Scientist: This site sets an awkward chemical problem. It is a surface loop crowded with aromatic rings, which call for greasy partners, but acids and arginines sit close by, so a purely greasy binder would leave charges unanswered. The target is a DUF1499 domain-containing protein from Zhongshania, and the binder is a 71-residue minibinder.
Target sequence: MYKLIILLAASALSACSTAPMQNAANTQFGPCPSAPRCVSSLEVGSKHIAALTVNSVEQWQLLQETLLNMPRTNVVERQANYLHAVTHSAIMRYRDDIELRYQPNTNRAEVRSASYLGYYDFEVNRERVETLRKLFNAAKNN
Starting binder: VSDEELERRIRRFRRDLERLAQDPRATIEDLEDLLEAIQEAMKGYSPEQKRALRDELMPLVDETFEELRRR

The predicted pose of the binder on its target:
């Protein structure tokens, strides 16, 4: 059956549009675009950013709440171990997609933050993830 | 930085990008070098100031990249 080939073609299209690609049987994100407007814990090199440490389902819930409390951030899709959120600029021109995937067996949440369009994000995606990490770590102490 | 300093820096960066787009010998590496310099200058800006800078410069960065890529 050619279903796997079709999924690979869809992956290429999703990478070109930079929208997150979903795979219900797979906990991985789609790749970052080639342009410098994305960070991911699954990338290497200049696009790499550390995953978050998540030691329990309660912390996973806290991480999701922390992200959704950030300014102009709204849920797109939520599953038991997955969250896709978007944030918009005040002029609604720029969309950034944030994905979290919780891996309880390794006590981590993989993270991807990527701008939907444009060439360069001015490091906004790296800063968003580091801000989330700081807020989440602070909230864990409560 | 102050709002006045932010506006001065944004105007300077816009001129630098425009100069790059107008220089027939400029390359994508030259754009990457300029973007690195802008990123370094942004260190210490507030989140609001970074948003303002991005909103002002991103369209020109996109235009400059497309111009250089076509060469």
């Amino acid at each position: 059956m050619y279903k796997l080939i079709i999924l690979l073609a869809a992956s290429a299209l999703s990478a070109c549009s930079t929208a997150p690609m979903q795979n219900a049987a797979n906990t991985q994100f789609g790749p970052c675009p080639s342009a410098p407007r994305c960070v991911s814990s699954l990338e290497v090199g200049s696009k790499h950013i550390a995953a978050l440490t998540v030691n329990s389902v309660e912390q996973w819930q806290l991480l999701q709440e922390t992200l959704l409390n950030m300014p102009r951030t709204n849920v797109v899709e939520r599953q038991a171990n997955y969250l896709h959120a978007v944030t918009h600029s005040a002029i609604m021109r720029y969309r950034d997609d944030i994905e979290l995937r919780y891996q309880p067996n390794t006590n981590r949440a993989e993270v991807r933050s990527a701008s939907y369009l444009g060439y360069y994000d001015f490091e906004v995606n790296r800063e968003r993830v580091e801000t989330l990490r700081k807020l989440f770590n602070a909230a864990k102490n409560n | 930085v102050s709002d006045e300093e932010l506006e001065r820096r944004i105007r300077r960066f816009r001129r630098d990008l425009e100069r790059l787009a107008q220089d027939p010998r400029a390359t994508i590496e030259d754009l990457e070098d300029l973007l690195e310099a802008i990123q370094e200058a942004m260190k210490g800006y507030s989140p609001e100031q970074k948003r303002a800078l991005r909103d002002e410069l991103m369209p020109l960065v996109d235009e400059t990249f497309e111009e250089l890529r076509r060469r």

Colleague: Nothing here was tested for binding: structures and effects alike are computed by a structure prediction model. In the starting model, the target's loop from G118 to E123 lies against helices 2 and 3 of the binder. Target F122 is the hub, touched by binder L35, I38, M42, L53, R54, L57 and V61. Around it, binder K50 pairs with target E127, and binder D62 hydrogen-bonds to the backbone of target Y119.

Scientist: The first variant has two substitutions, Q to R at position 39 in helix 2 and P to G at position 59 in helix 3. How does it fare?

Colleague: The modelled interface improves by a wide margin, so both substitutions carry forward into the incumbent. Q39 already touches target E123; R39 keeps that contact and adds a salt bridge. Residue 59 barely meets the target before or after. A positive charge facing an acid probably helps, but glycine may also matter by removing a proline from a helix, and the pair can't be separated.

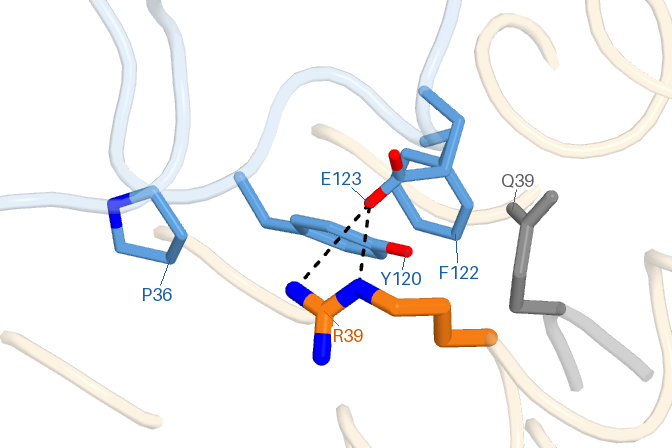
Close-up of Q to R at position 39, with the old side chain gray, the new one orange and target residues P36, Y120, F122 and E123 blue. These views use one predicted model apiece and draw its polar contacts as dashes; the text follows the consensus of the predictions, so the two can differ.

Scientist: Next, I to V at position 38 in helix 2, together with L to W at position 57 in helix 3.

Colleague: Predicted affinity falls steeply, and the incumbent stays. I38 rests against target F122, whereas the shorter V38 loses that ring and only grazes Y120. W57 still touches F122, as L57 does. The lost contact at 38 may be part of the cost, though the tryptophan could share the blame.

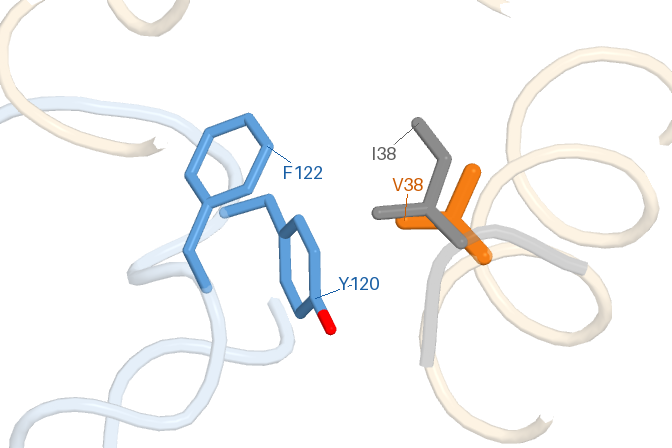
Close-up of I to V at position 38, with target residues Y120 and F122.

Scientist: Now E to Y at position 32 in helix 2, with P to H at position 47, at the start of helix 3.

Colleague: This pair is computed to be strongly unfavorable, so neither is kept. In the incumbent, E32 hydrogen-bonds to target Y119. Y32 lies against the same residue without that bond. H47 touches V124, E127 and R128, where P47 meets only E127. More contact does not rescue the variant, and the lost hydrogen bond is a plausible reason.

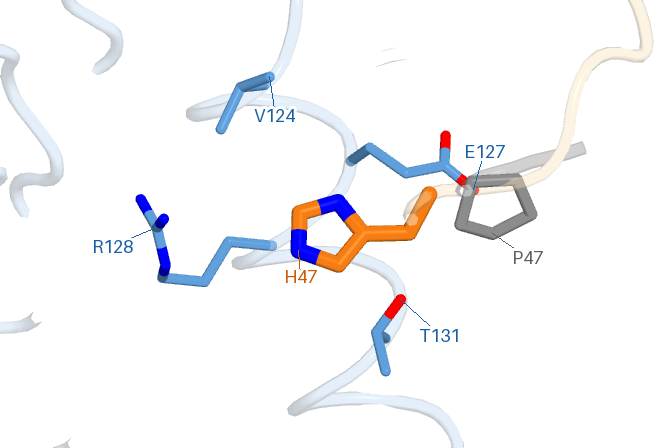
Close-up of P to H at position 47, with target residues V124, E127, R128 and T131.

Scientist: What about position 32 by itself, E to I?

Colleague: The modelled interface deteriorates, clearly but less drastically, and E32 stays. I32 makes only slight contact with target Y119, and the hydrogen bond is gone. With a single substitution the effect belongs to this position: a greasy side chain presumably can't replace the polar one facing Y119.

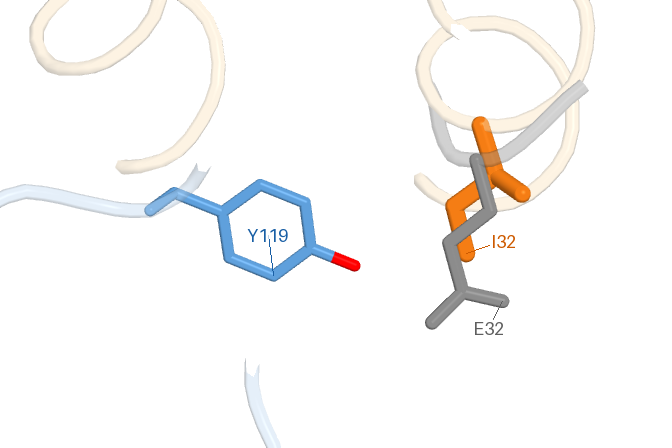
Close-up of E to I at position 32, with target residue Y119.

Scientist: And E to K at position 32, joined by I to F at position 28, also in helix 2?

Colleague: Predicted affinity drops heavily, and the incumbent is unchanged. K32 merely brushes target Y119, again without the hydrogen bond. I28 has a marginal contact with Y119, and F28 has no steady one. Losing the bond at 32 fits the decline, but the share due to F28 is unknown.

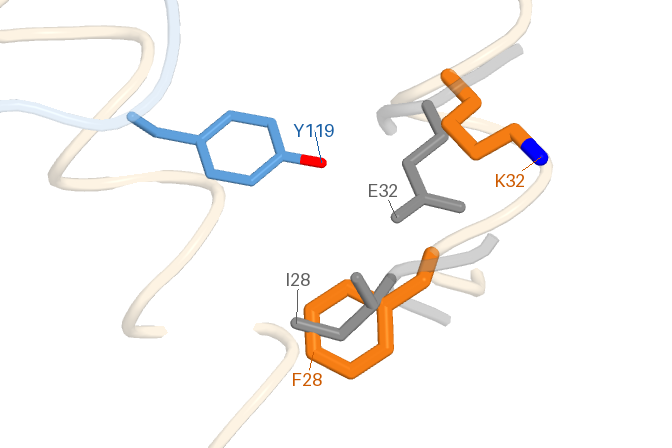
Close-up of E to K at position 32 and I to F at position 28, with target residue Y119.

Scientist: Turn to helix 3: K to R at position 50 and L to T at position 57.

Colleague: The pair is computed to be unfavorable, and neither substitution is adopted. R50 keeps the salt bridge to target E127 that K50 makes. T57, however, hardly reaches target F122, which L57 packs against. Threonine is smaller and more polar than leucine, so the weaker greasy contact is the likelier cause, though not a proven one.

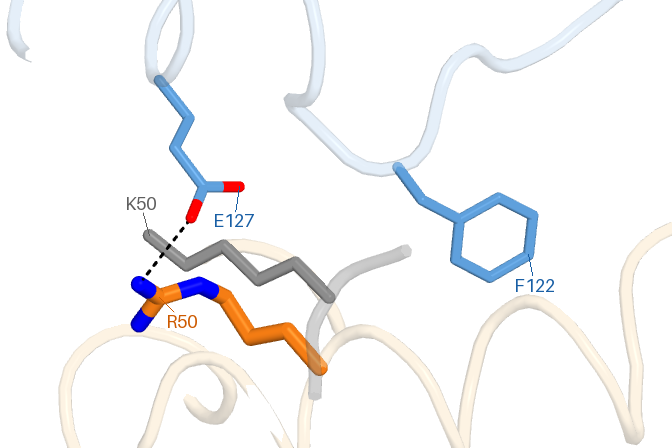
Close-up of K to R at position 50, with target residues F122 and E127.

Scientist: Try L to F at position 57, along with D to A at position 33 in helix 2.

Colleague: The modelled interface improves, and both substitutions join the incumbent. F57 packs on target F122, as L57 did, while residue 33 has no steady target contact in either form. K50 also gains packing against target E127. An aromatic ring may suit F122 well, but W57 came with a poor result earlier, so a bigger ring isn't simply better. Nor can A33 be ruled out as a contributor.

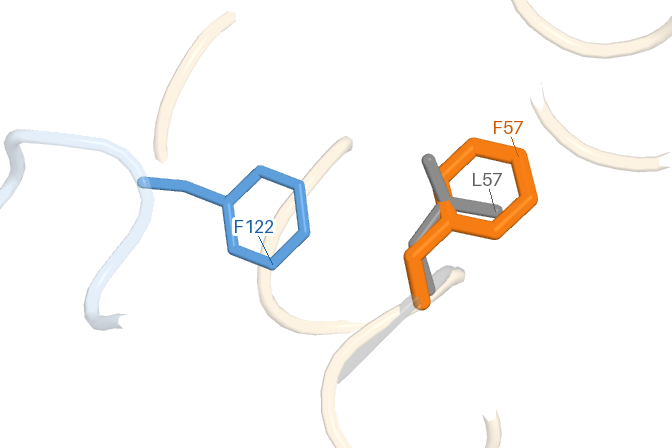
Close-up of L to F at position 57, with target residue F122.

Scientist: Next come R to N at position 54 and F to Q at position 65, both in helix 3.

Colleague: A severe fall in predicted affinity; the incumbent holds. There, R54 has the richest set of contacts in the binder: a salt bridge to target D96, a hydrogen bond to S115, and packing on Y94, D121, F122 and V124. It tolerates target R128 nearby. F65 packs on Y119. The variant's placement is too uncertain for its new contacts to be read. Asparagine lacks arginine's charge and glutamine lacks the aromatic ring, so either loss could be responsible.

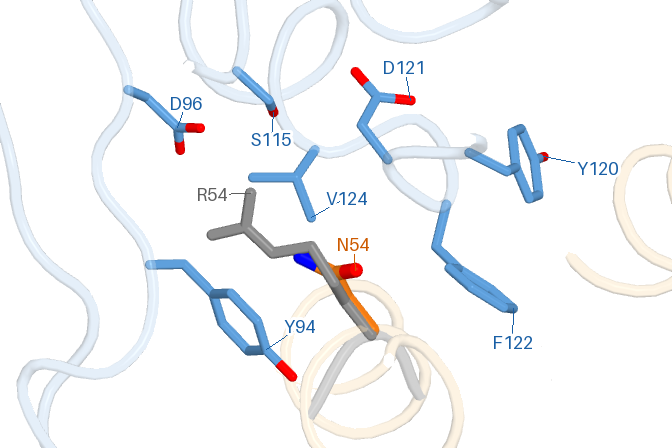
Close-up of R to N at position 54, the variant laid onto the earlier design's pose, with target residues Y94, D96, S115, Y120, D121, F122 and V124.

Scientist: Suppose the charge stays: R to K at position 54, with E to K at position 32.

Colleague: That is still computed to be highly unfavorable, so R54 and E32 remain. K54 keeps the salt bridge to target D96 and the packing on Y94, F122 and V124, but loses the hydrogen bond to S115 and the contact with D121. K32 packs on target Y119 without E32's hydrogen bond. Fewer polar contacts may explain the drop, but the two positions can't be told apart here.

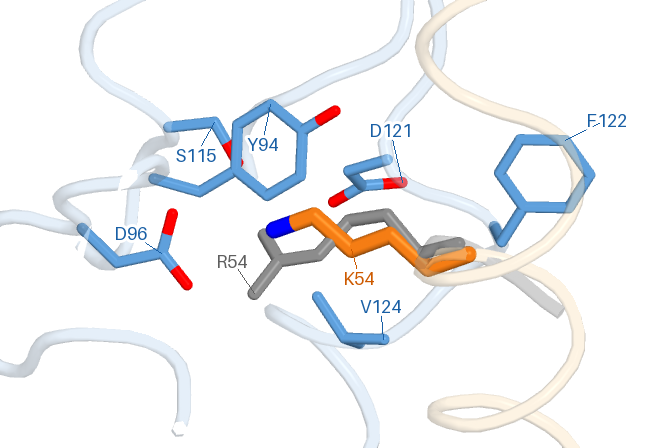
Close-up of R to K at position 54, with target residues Y94, D96, S115, D121, F122 and V124.

Scientist: Then R to I at position 54 with R to M at position 51, its neighbor in helix 3.

Colleague: The modelled interface deteriorates badly, and nothing is carried over. R51 packs on target V124 in the incumbent, while R54 makes the network just described. The model does not place this variant reliably, so there are no new contacts to compare. Two positive charges vanish at once; the loss at 54, opposite target D96, looks costly, but this pair alone doesn't show it.

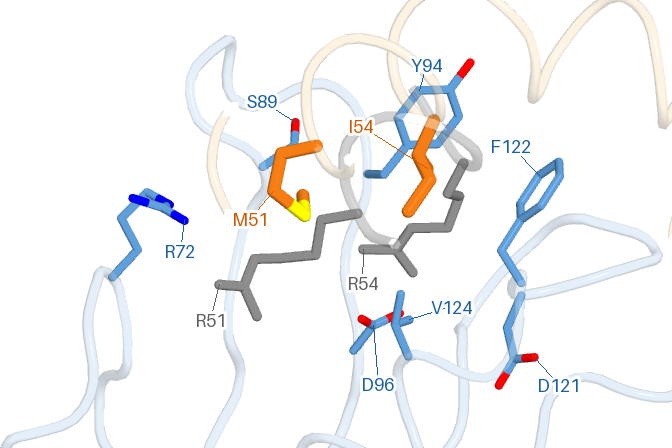
Close-up of R to I at position 54 and R to M at position 51, with target residues R72, S89, Y94, D96, D121, F122 and V124.

Scientist: Does a single substitution settle it, R to M at position 54?

Colleague: Predicted affinity collapses here too, and R54 stays. This time the effect belongs to position 54 alone. Once more the pose is too doubtful to read. Methionine is long and greasy but uncharged, so it can't form a salt bridge with target D96, which is probably a large part of the loss.

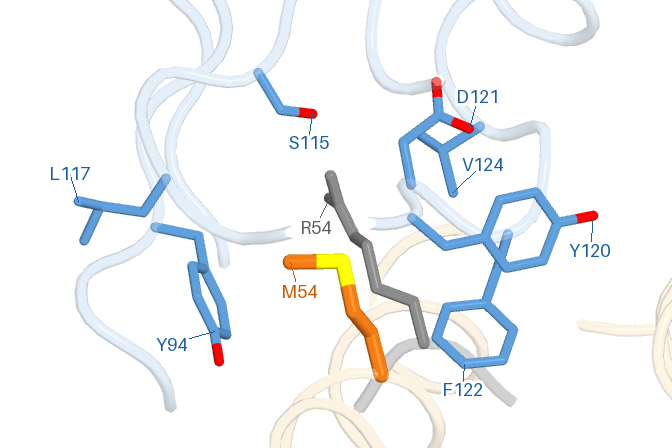
Close-up of R to M at position 54, with target residues Y94, S115, L117, Y120, D121, F122 and V124.

Scientist: Position 50 next, K to A.

Colleague: Computed to be very unfavorable, so K50 is retained. Alanine gives up both the packing and the salt bridge with target E127, keeping only faint contact with F122 and V124. Binder M42 also loses its contact with target Y120. The missing positive charge opposite an acid is the simplest explanation.

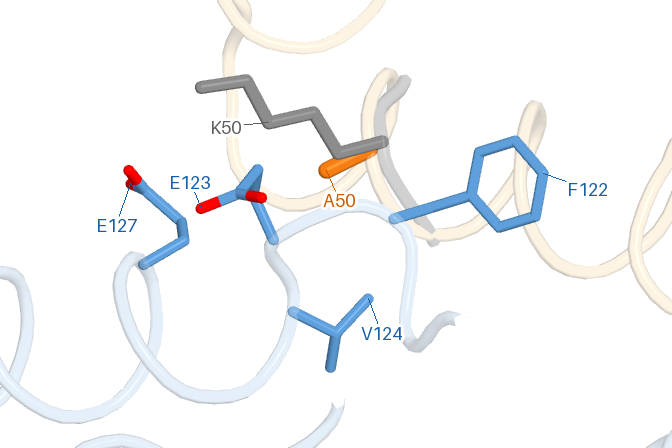
Close-up of K to A at position 50, with target residues F122, E123, V124 and E127.

Scientist: And R to W at position 51?

Colleague: The modelled interface worsens, though not drastically, and R51 stays. W51 packs on target V124 just as R51 does, so the listed contacts don't account for the decline.

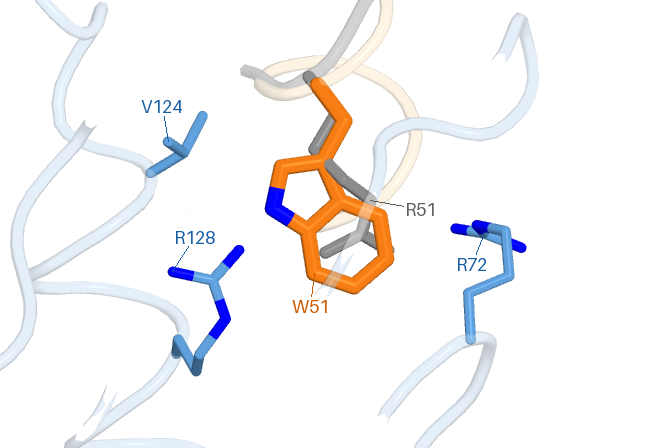
Close-up of R to W at position 51, with target residues R72, V124 and R128.

Scientist: In helix 2, take E to F at position 32 and M to L at position 42.

Colleague: A large predicted loss of affinity, leaving the incumbent as it was. F32 packs on target Y119 but drops the hydrogen bond. M42 spans Y120, F122 and E123, while L42 keeps only F122. Leucine's shorter reach and the lost polar contact at 32 could both contribute.

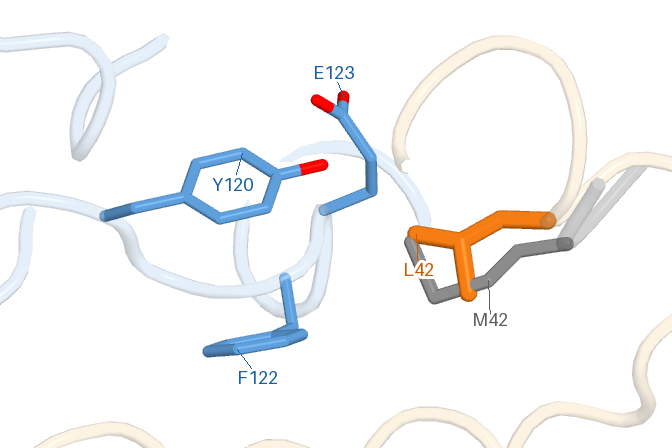
Close-up of M to L at position 42, with target residues Y120, F122 and E123.

Scientist: Position 47 alone, P to S?

Colleague: Predicted affinity is essentially unchanged, so the substitution isn't adopted. P47 has only light contact with target E127 and T131; S47 packs on E127 and hydrogen-bonds to it. That bond brings no visible gain, perhaps because K50 already answers the acid.

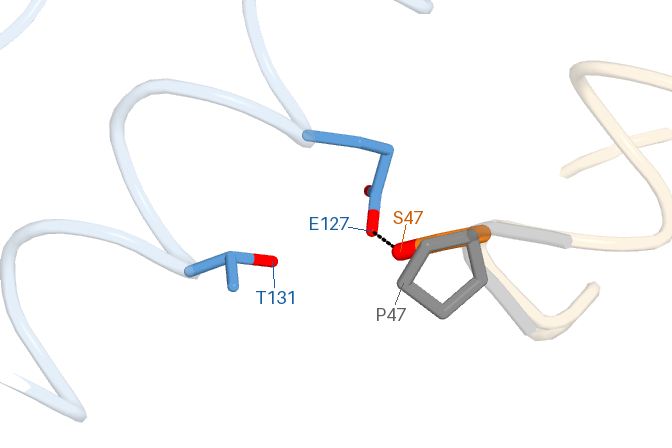
Close-up of P to S at position 47, with target residues E127 and T131.

Scientist: M to G at position 58, in helix 3.

Colleague: It is computed to be favorable, and G58 enters the incumbent. M58 packs on target Y94 and G118, whereas G58 has only traces of contact with Y94 and F122. Binder D55 now packs on target I91. The contacts don't really explain the gain, since more packing is lost than found at position 58 itself.

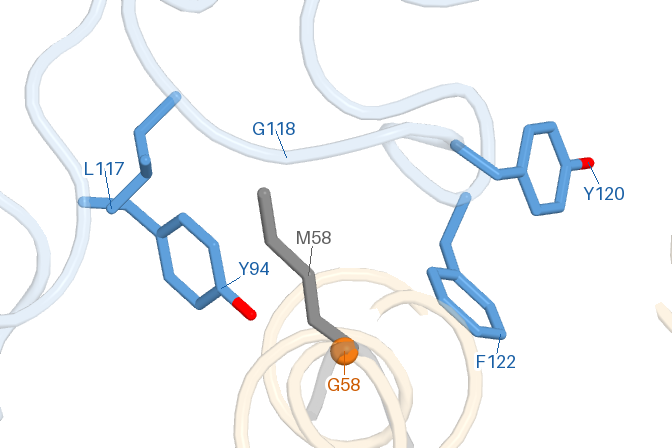
Close-up of M to G at position 58, with target residues Y94, L117, G118, Y120 and F122.

Scientist: Now L to Y at position 53 and D to Q at position 62, both in helix 3.

Colleague: No real change in the modelled interface, and the incumbent stands. Y53 still packs on target F122. Q62 stays against G118 but loses D62's hydrogen bond to the backbone of target Y119. Elsewhere, R39 gains a salt bridge with target E123, while K50 loses its packing on E127. Gains and losses may cancel, so neither substitution can be called neutral by itself.

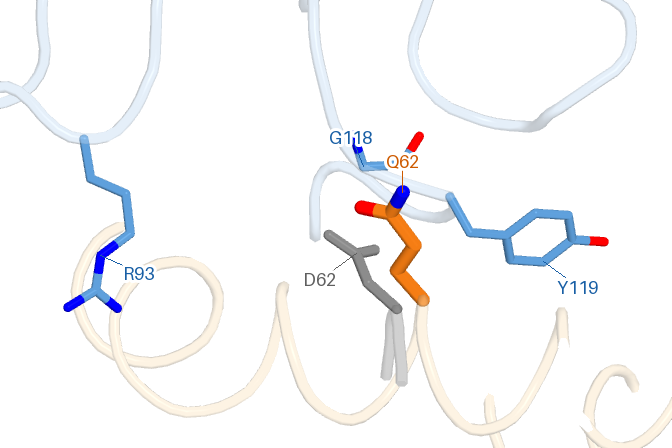
Close-up of D to Q at position 62, with target residues R93, G118 and Y119.

Scientist: And L to W at position 53 with F to I at position 57?

Colleague: Predicted affinity falls, and both substitutions are dropped. W53 and I57 each still pack on target F122, and R39 gains its salt bridge with E123, so the contacts alone don't explain the result. Losing the aromatic ring at 57 may matter, as may tryptophan's bulk at 53.

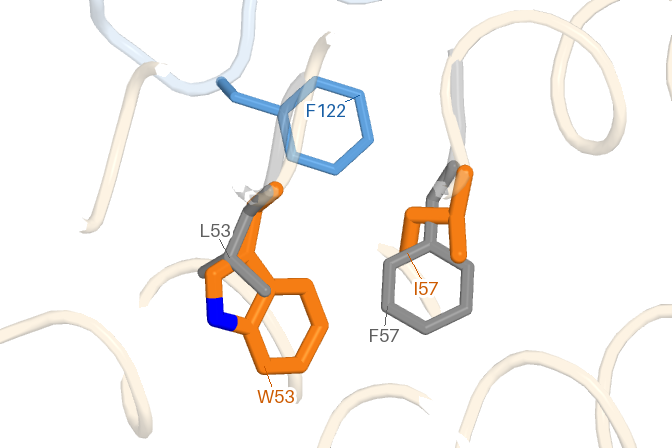
Close-up of L to W at position 53 and F to I at position 57, with target residue F122.

Scientist: Which design stands at the end, then?

Colleague: The one carrying R39, G59, A33, F57 and G58, whose modelled interface is far better than the start's.
Final binder: VSDEELERRIRRFRRDLERLAQDPRATIEDLEALLEAIREAMKGYSPEQKRALRDEFGGLVDETFEELRRR

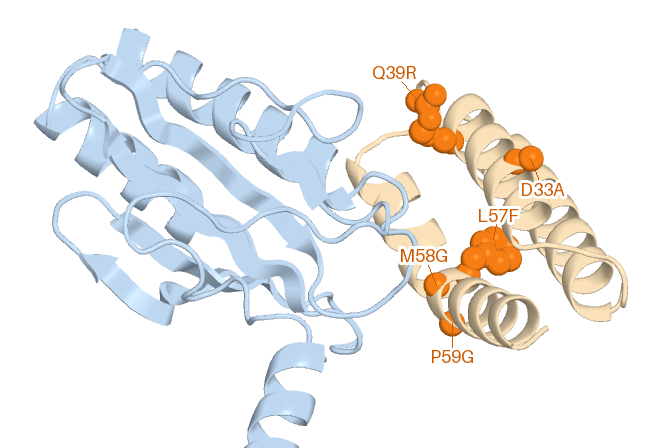
The whole final complex, target pale blue and binder pale orange, with side chains that differ from the start as orange spheres.

Scientist: So what does this target want from a binder?

Colleague: The predictions favor a greasy center ringed by well-placed charges. Arginine at 54 is the clearest demand: methionine alone is very costly, and even lysine, tested alongside K32, does poorly. Position 50 needs a positive charge for target E127; alanine fails badly, while arginine keeps the bridge but was tried only with T57. At 32, glutamate's hydrogen bond to Y119 is worth keeping. Isoleucine alone hurts, and no aromatic or lysine tried there, always with a partner, does better.

Around target F122, keep greasy side chains at 38, 42, 53 and 57. Phenylalanine at 57 came with the better result, but it arrived with A33. Arginine at 39 suits acidic E123, though its gain is shared with G59. Glycine at 58 is favored for reasons the contacts leave open, and position 47 tolerates serine.

What to avoid is trading a charged or hydrogen-bonding residue for a greasy one just because aromatic rings are near, or assuming that extra bulk or one more contact will raise predicted affinity.